A methionine stood out at the site addressed on the PTS system glucose subfamily IIA component from Holdemania. It lay in a short helical stretch of this target, with acidic residues just before it and a phenylalanine just after, so that charged and nonpolar groups were offered side by side.

The target sequence was: MTETIGSPVAGKGKRLEELNDEMFASRALGDGFAVRPPELFAKKEVVSPVDGEVTMVFETGHALGLTTTAGHELLLHIGIDTVTLKGLPFETKVKVGDHVCRGDLLCLADWKLMRKHGCETDVIVIALNSEIEIMARPGKLNPLDPIFTIQ

The starting minibinder, 91 residues long, was: SRREVARRLFAKAAEYVAQLRPSPEQLVAILERVYRANGLPEDYVRRLREFIRANAEEILRRVQEGARRYPDPAAFAAYMAGVHDELVPVR

That methionine, Met23, was met by Lys12, Ala13 and Tyr16 from the binder's first helix and Val34 from its second. Nearby, binder Arg8 and Lys12 paired with target carboxylates, while the second helix ran past target Ser26, Ala28 and Leu29. Every structure and outcome described here was computed, and none rests on a binding measurement. Each mutant was made from the best design so far, called the working design, and compared with it.

The K12L mutant scored far below the starting design. Lys12, on the binder's first helix, had formed salt bridges with target Asp21 and Asp81 while lying against Glu22 and Met23. With leucine there, the binder could not be placed reliably on the target. Leucine offers hydrocarbon but no charge, which suggested that the ion pairs had helped to locate the helix.

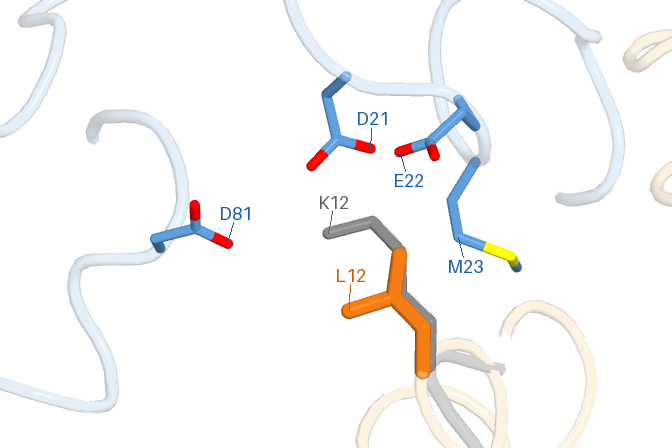
K12L is laid onto the earlier design's pose, with the old side chain in gray, the new one in orange and target Asp21, Glu22, Met23 and Asp81 in blue. Dashes in these pictures mark polar contacts in a single prediction; the discussion ignores those that don't recur across predictions.

For R33I, on the second helix, predicted affinity was far lower. Binder Arg33 had rested on target Ala28 and hydrogen bonded to its backbone. Isoleucine is shorter and has no side-chain donor, and the mutant yielded no trustworthy binding geometry. Loss of the backbone link was a plausible cause.

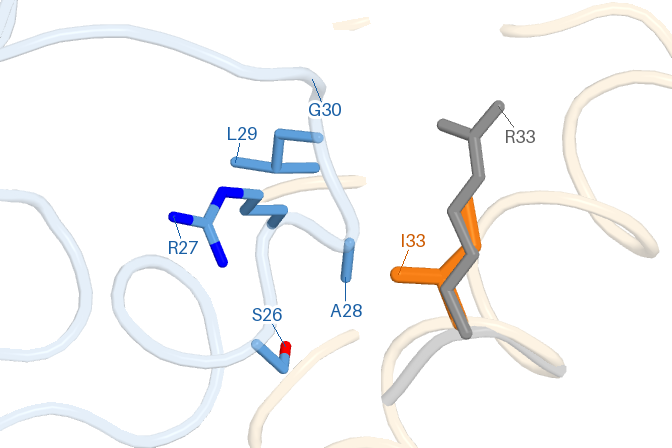
R33I is superimposed on the earlier design's pose beside target Ser26, Arg27, Ala28, Leu29 and Gly30.

Y16F was computed to be favorable, and this mutant became the working design. Binder Phe16 lay against target Met23, Phe24 and Leu29, just as the tyrosine had. Elsewhere, binder Lys12 drew away from target Glu22, and binder Leu20 from target Leu128, so the contacts alone did not account for the gain. Perhaps these nonpolar surroundings suited a ring without a hydroxyl, a group that is costly to remove from water unless it finds a partner.

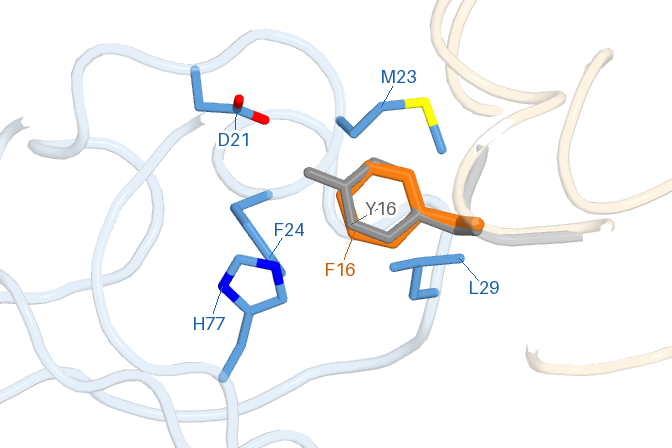
Y16F is shown among target Asp21, Met23, Phe24, Leu29 and His77.

The N38F mutant was predicted to bind far worse than the working design. Binder Asn38 had touched target Glu22, and the phenyl ring reached Ser26 as well, while binder Val34 gained contact with target Ala28. On the first helix, however, Leu9 left target Glu22, and Lys12 lost its salt bridges to target Asp21 and Asp81. The larger residue appeared to have shifted the binder, exchanging valuable ion pairs for modest packing.

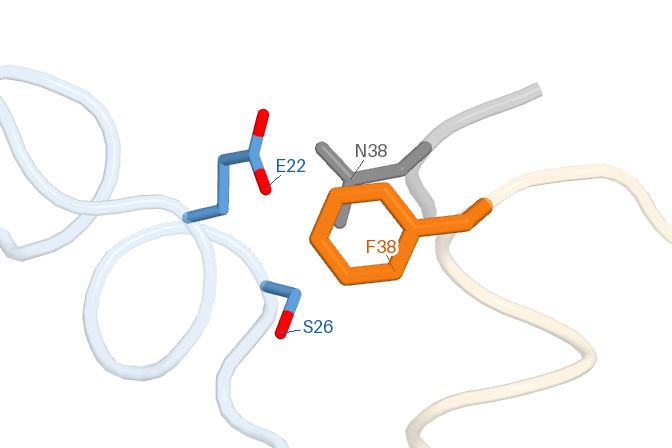
N38F appears next to target Glu22 and Ser26.

R33F scored far below the working design. The arginine's hydrogen bond to the backbone of target Ala28 was beyond the chemistry of a phenyl ring, and no dependable arrangement of the complex emerged. As with isoleucine, nonpolar bulk seemed a poor substitute for a long side chain with a polar tip.

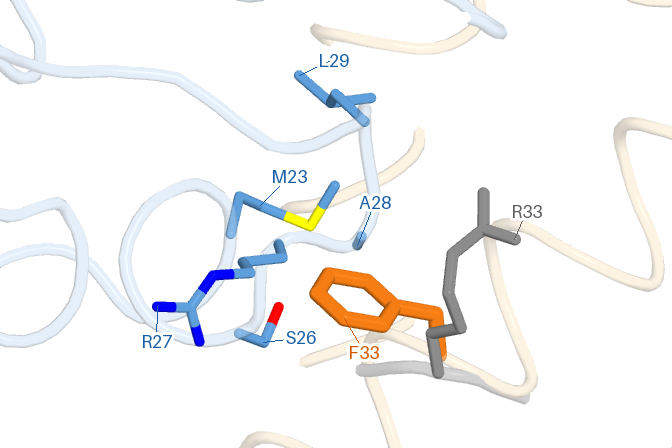
R33F is overlaid on the earlier design's pose with target Met23, Ser26, Arg27, Ala28 and Leu29.

With F16L, predicted affinity was lower. Binder Leu16 still touched target Met23 but no longer reached Phe24 or Leu29, although binder Leu20 now met the latter. Hydrophobic character alone was apparently not enough at position 16, where the breadth of the ring had allowed one residue to span the patch. Phe16 was retained.

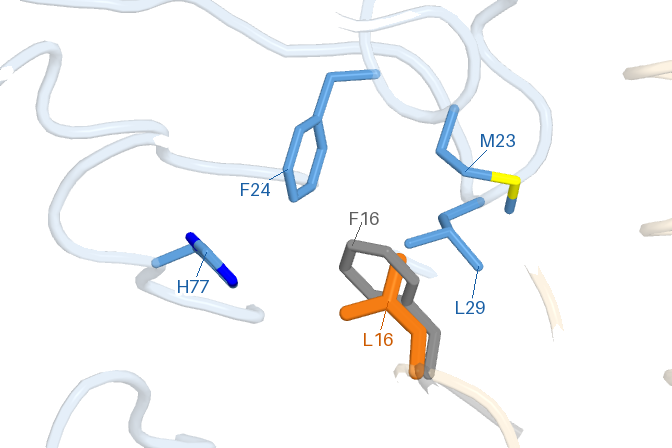
F16L is seen with target Met23, Phe24, Leu29 and His77.

L20F, a turn farther along the first helix, was computed to be strongly unfavorable. The new ring kept the leucine's contact with target Met56 and added Leu128, and binder Val34 came against target Ala28. In exchange, binder Leu9, Ala13 and Ile30 parted from target Glu22, Met23 and Leu29, respectively. Such scattered losses suggested that extra bulk at this end had disturbed the seating of both helices.

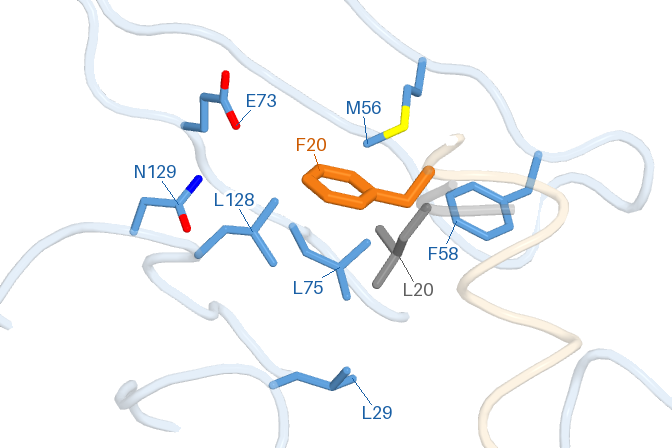
L20F is shown amid target Leu29, Met56, Phe58, Glu73, Leu75, Leu128 and Asn129.

The Q19F mutant scored about level with the working design and was not carried forward. Both glutamine and phenylalanine at this first-helix position leaned on target Phe58, while neighboring binder Leu20 traded target Met56 for Leu128. Bringing aromatic rings together can be rewarding, but here it gave no evident advantage over the glutamine.

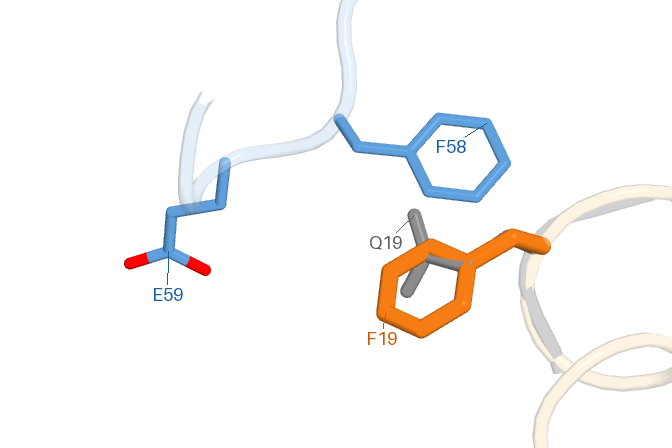
Q19F is drawn beside target Phe58 and Glu59.

The V34L mutant was predicted to bind better, and its mutation joined Y16F in the working design. From the binder's second helix, valine had touched only target Met23. Leucine kept that contact and extended to Ala28, with no other contacts changed. The added carbon probably filled spare room between these nonpolar groups without displacing anything around it.

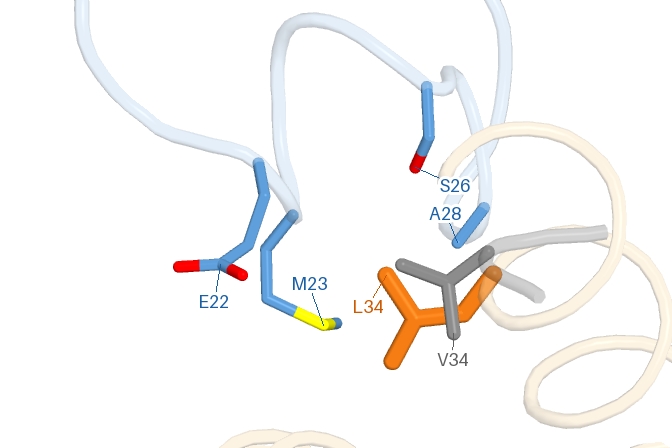
V34L is pictured with target Glu22, Met23, Ser26 and Ala28.

E15I left predicted affinity essentially unchanged, so Glu15 stayed. This first-helix glutamate had lain against target Val83, which the isoleucine only grazed. Binder Gln19 gained a hydrogen bond to the backbone of target Glu59, and binder Leu20 and Ile30 picked up target Leu75 and Ala28, respectively. These additions brought no net benefit, a reminder that a longer inventory of contacts need not mean a better design.

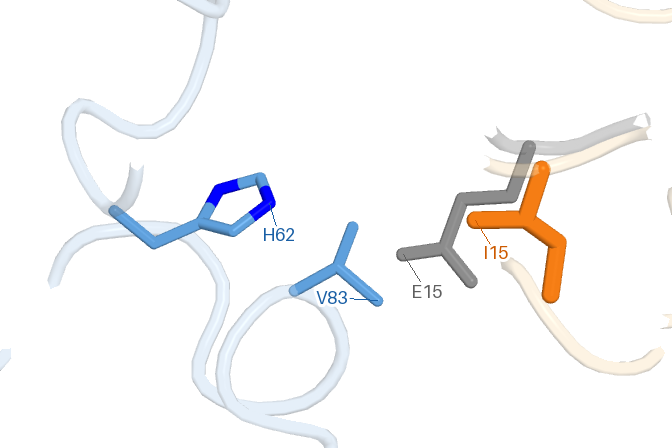
E15I appears near target His62 and Val83.

A13F scored below the working design. Binder Ala13 had sat against target Met23, and phenylalanine touched both Met23 and Leu29, while binder Ile30 gained target Ala28. No contact was lost, so the contacts left the decline unexplained. One possibility was crowding, since binder Phe16 and Leu34 already lay against the same methionine.

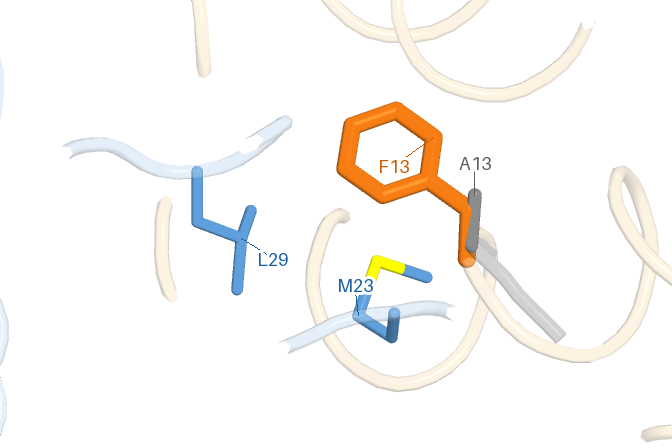
A13F is shown against target Met23 and Leu29.

The mutation L9E was computed to be highly unfavorable. Binder Leu9 had lain along target Glu22, whereas the glutamate found no lasting partner. The salt bridges from binder Arg8 to target Glu22 and from binder Lys12 to target Asp81 also disappeared, as did the contact of binder Ala13 with target Met23. A negative charge facing this acidic patch was probably repelled, loosening the neighboring part of the first helix.

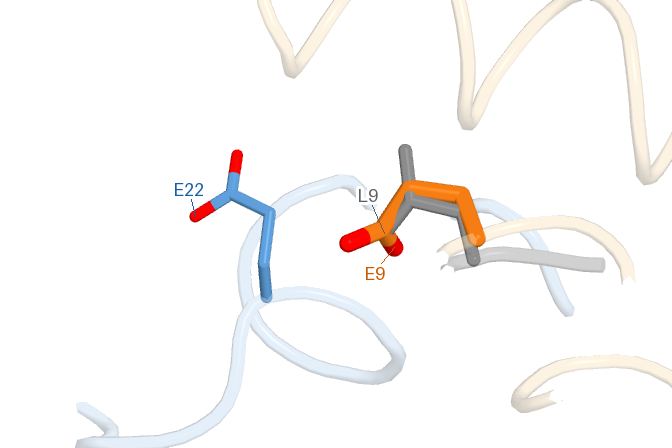
L9E is drawn with target Glu22.

Predicted affinity was far lower for R33M. The binder adopted a different pose, in which Met33 met target Glu73 and Leu128 instead of Ala28. Methionine has much of arginine's length and flexibility but cannot donate its hydrogen bond. Taken with the isoleucine and phenylalanine mutants, this pointed to the guanidinium group as a feature that held the binder in register.

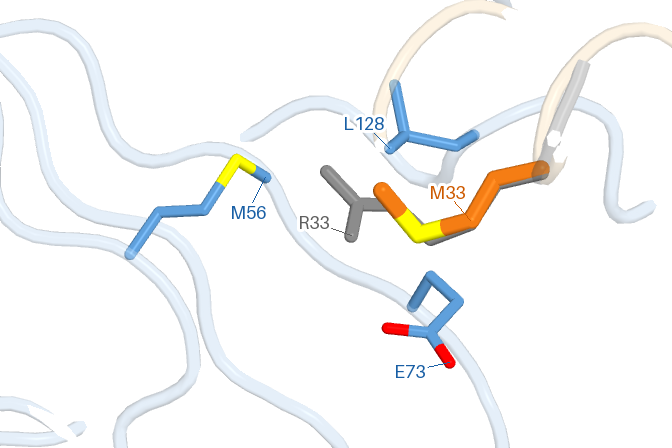
R33M is shown with the old binder laid onto the new pose, near target Met56, Glu73 and Leu128.

The L9F mutant was predicted to bind about as well as the working design, which kept its leucine. Binder Phe9 lay on target Glu22 as Leu9 had, and the other contacts were undisturbed. Set beside L9E, the result suggested that this position could accommodate a larger nonpolar group much more readily than a negative charge.

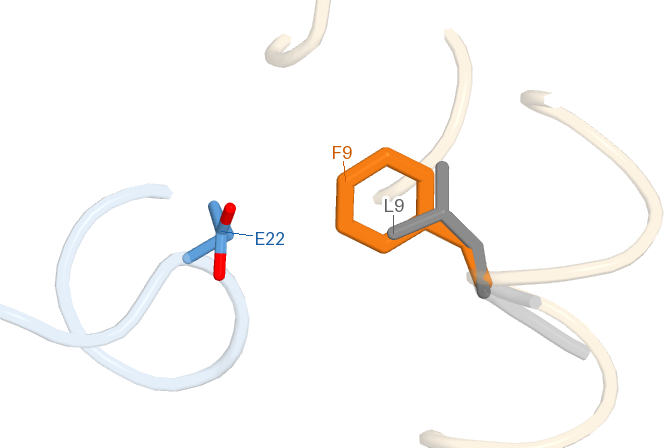
L9F is seen alongside target Glu22.

F16N was computed to be unfavorable. Binder Asn16 kept contact with target Leu29 but gave up Met23 and Phe24, and binder Pro73 lost target Val83. A new hydrogen bond from binder Gln19 to the backbone of target Glu59, and contact between binder Leu20 and target Leu29, did not compensate. A small polar amide presumably covered the patch poorly, consistent with the preference for phenylalanine over both the smaller leucine and the more polar tyrosine.

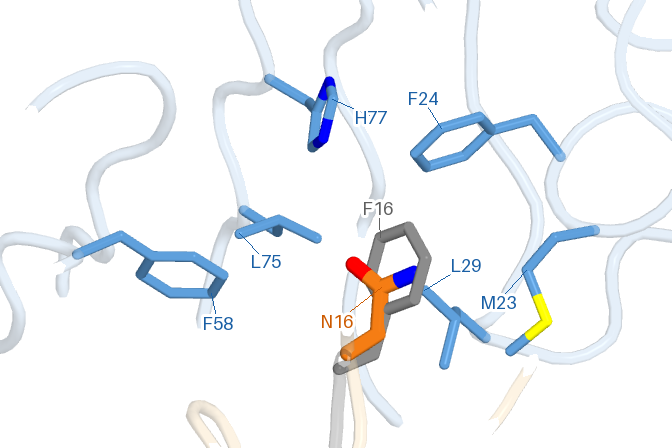
F16N is pictured among target Met23, Phe24, Leu29, Phe58, Leu75 and His77.

A37G scored above the working design and was adopted. Ala37, on the binder's second helix, had rested on target Ser26, which glycine merely brushed. At the same time, adjacent binder Asn38 gained a hydrogen bond to the backbone of target Glu22. Glycine usually costs a helix some stability, but removing the methyl group may have allowed the closer approach that this bond required.

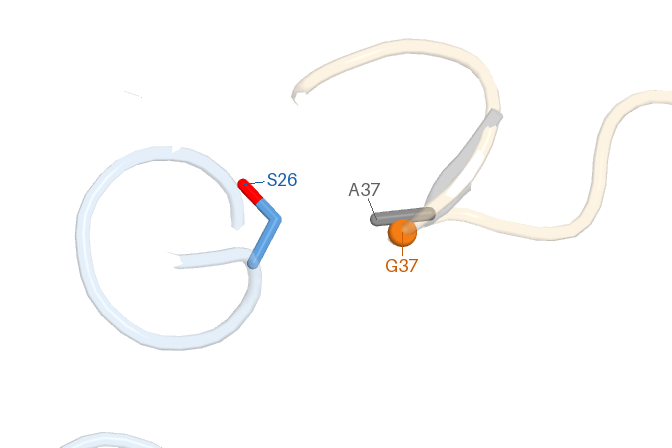
A37G is shown next to target Ser26.

The best design overall carried Y16F/V34L/A37G. It was predicted to bind far better than the starting design, and its interface was modelled with confidence.

Its sequence was: SRREVARRLFAKAAEFVAQLRPSPEQLVAILERLYRGNGLPEDYVRRLREFIRANAEEILRRVQEGARRYPDPAAFAAYMAGVHDELVPVR

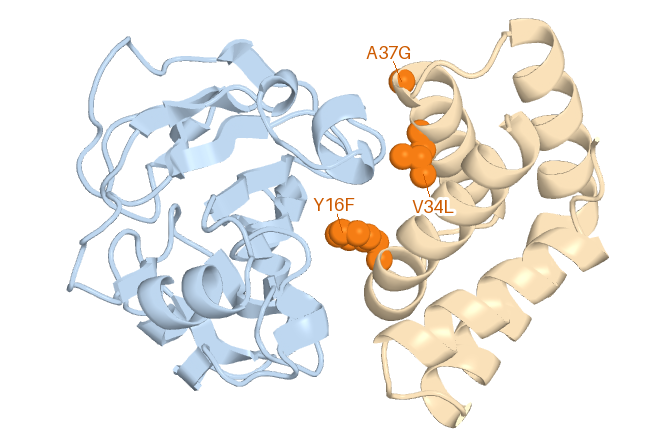
The whole final complex is shown with the target in pale blue, the binder in pale orange and the positions changed by Y16F/V34L/A37G as orange spheres.

The predictions favored a binder that enclosed target Met23 in well-fitted nonpolar side chains. Phenylalanine was the best residue tried at binder position 16, finally spanning target Met23, Phe24, Leu29 and His77. Leucine at position 34 bridged target Met23 and Ala28, and alanine served better than a large ring at position 13. Around this center, the predictions favored polar anchors: Lys12 for target Asp21 and Asp81, Arg33 for the backbone of target Arg27 and Ala28, and Asn38, with glycine beside it at position 37, for the backbone of target Glu22. Salt bridges from binder Arg8 to target Glu22 and from binder Asp72 to target Lys86 persisted, although neither binder residue was tested by mutation.

The changes to avoid, by the same predictions, were nonpolar replacements for binder Lys12 or Arg33, an acidic residue at position 9, a smaller side chain at position 16, and aromatic bulk at positions 13, 20 or 38. Positions 9, 15 and 19 accepted the nonpolar substitutions tried but gained nothing from them. Added size was favored only at position 34, where it extended the packing around the target's methionine and left the polar anchors in place.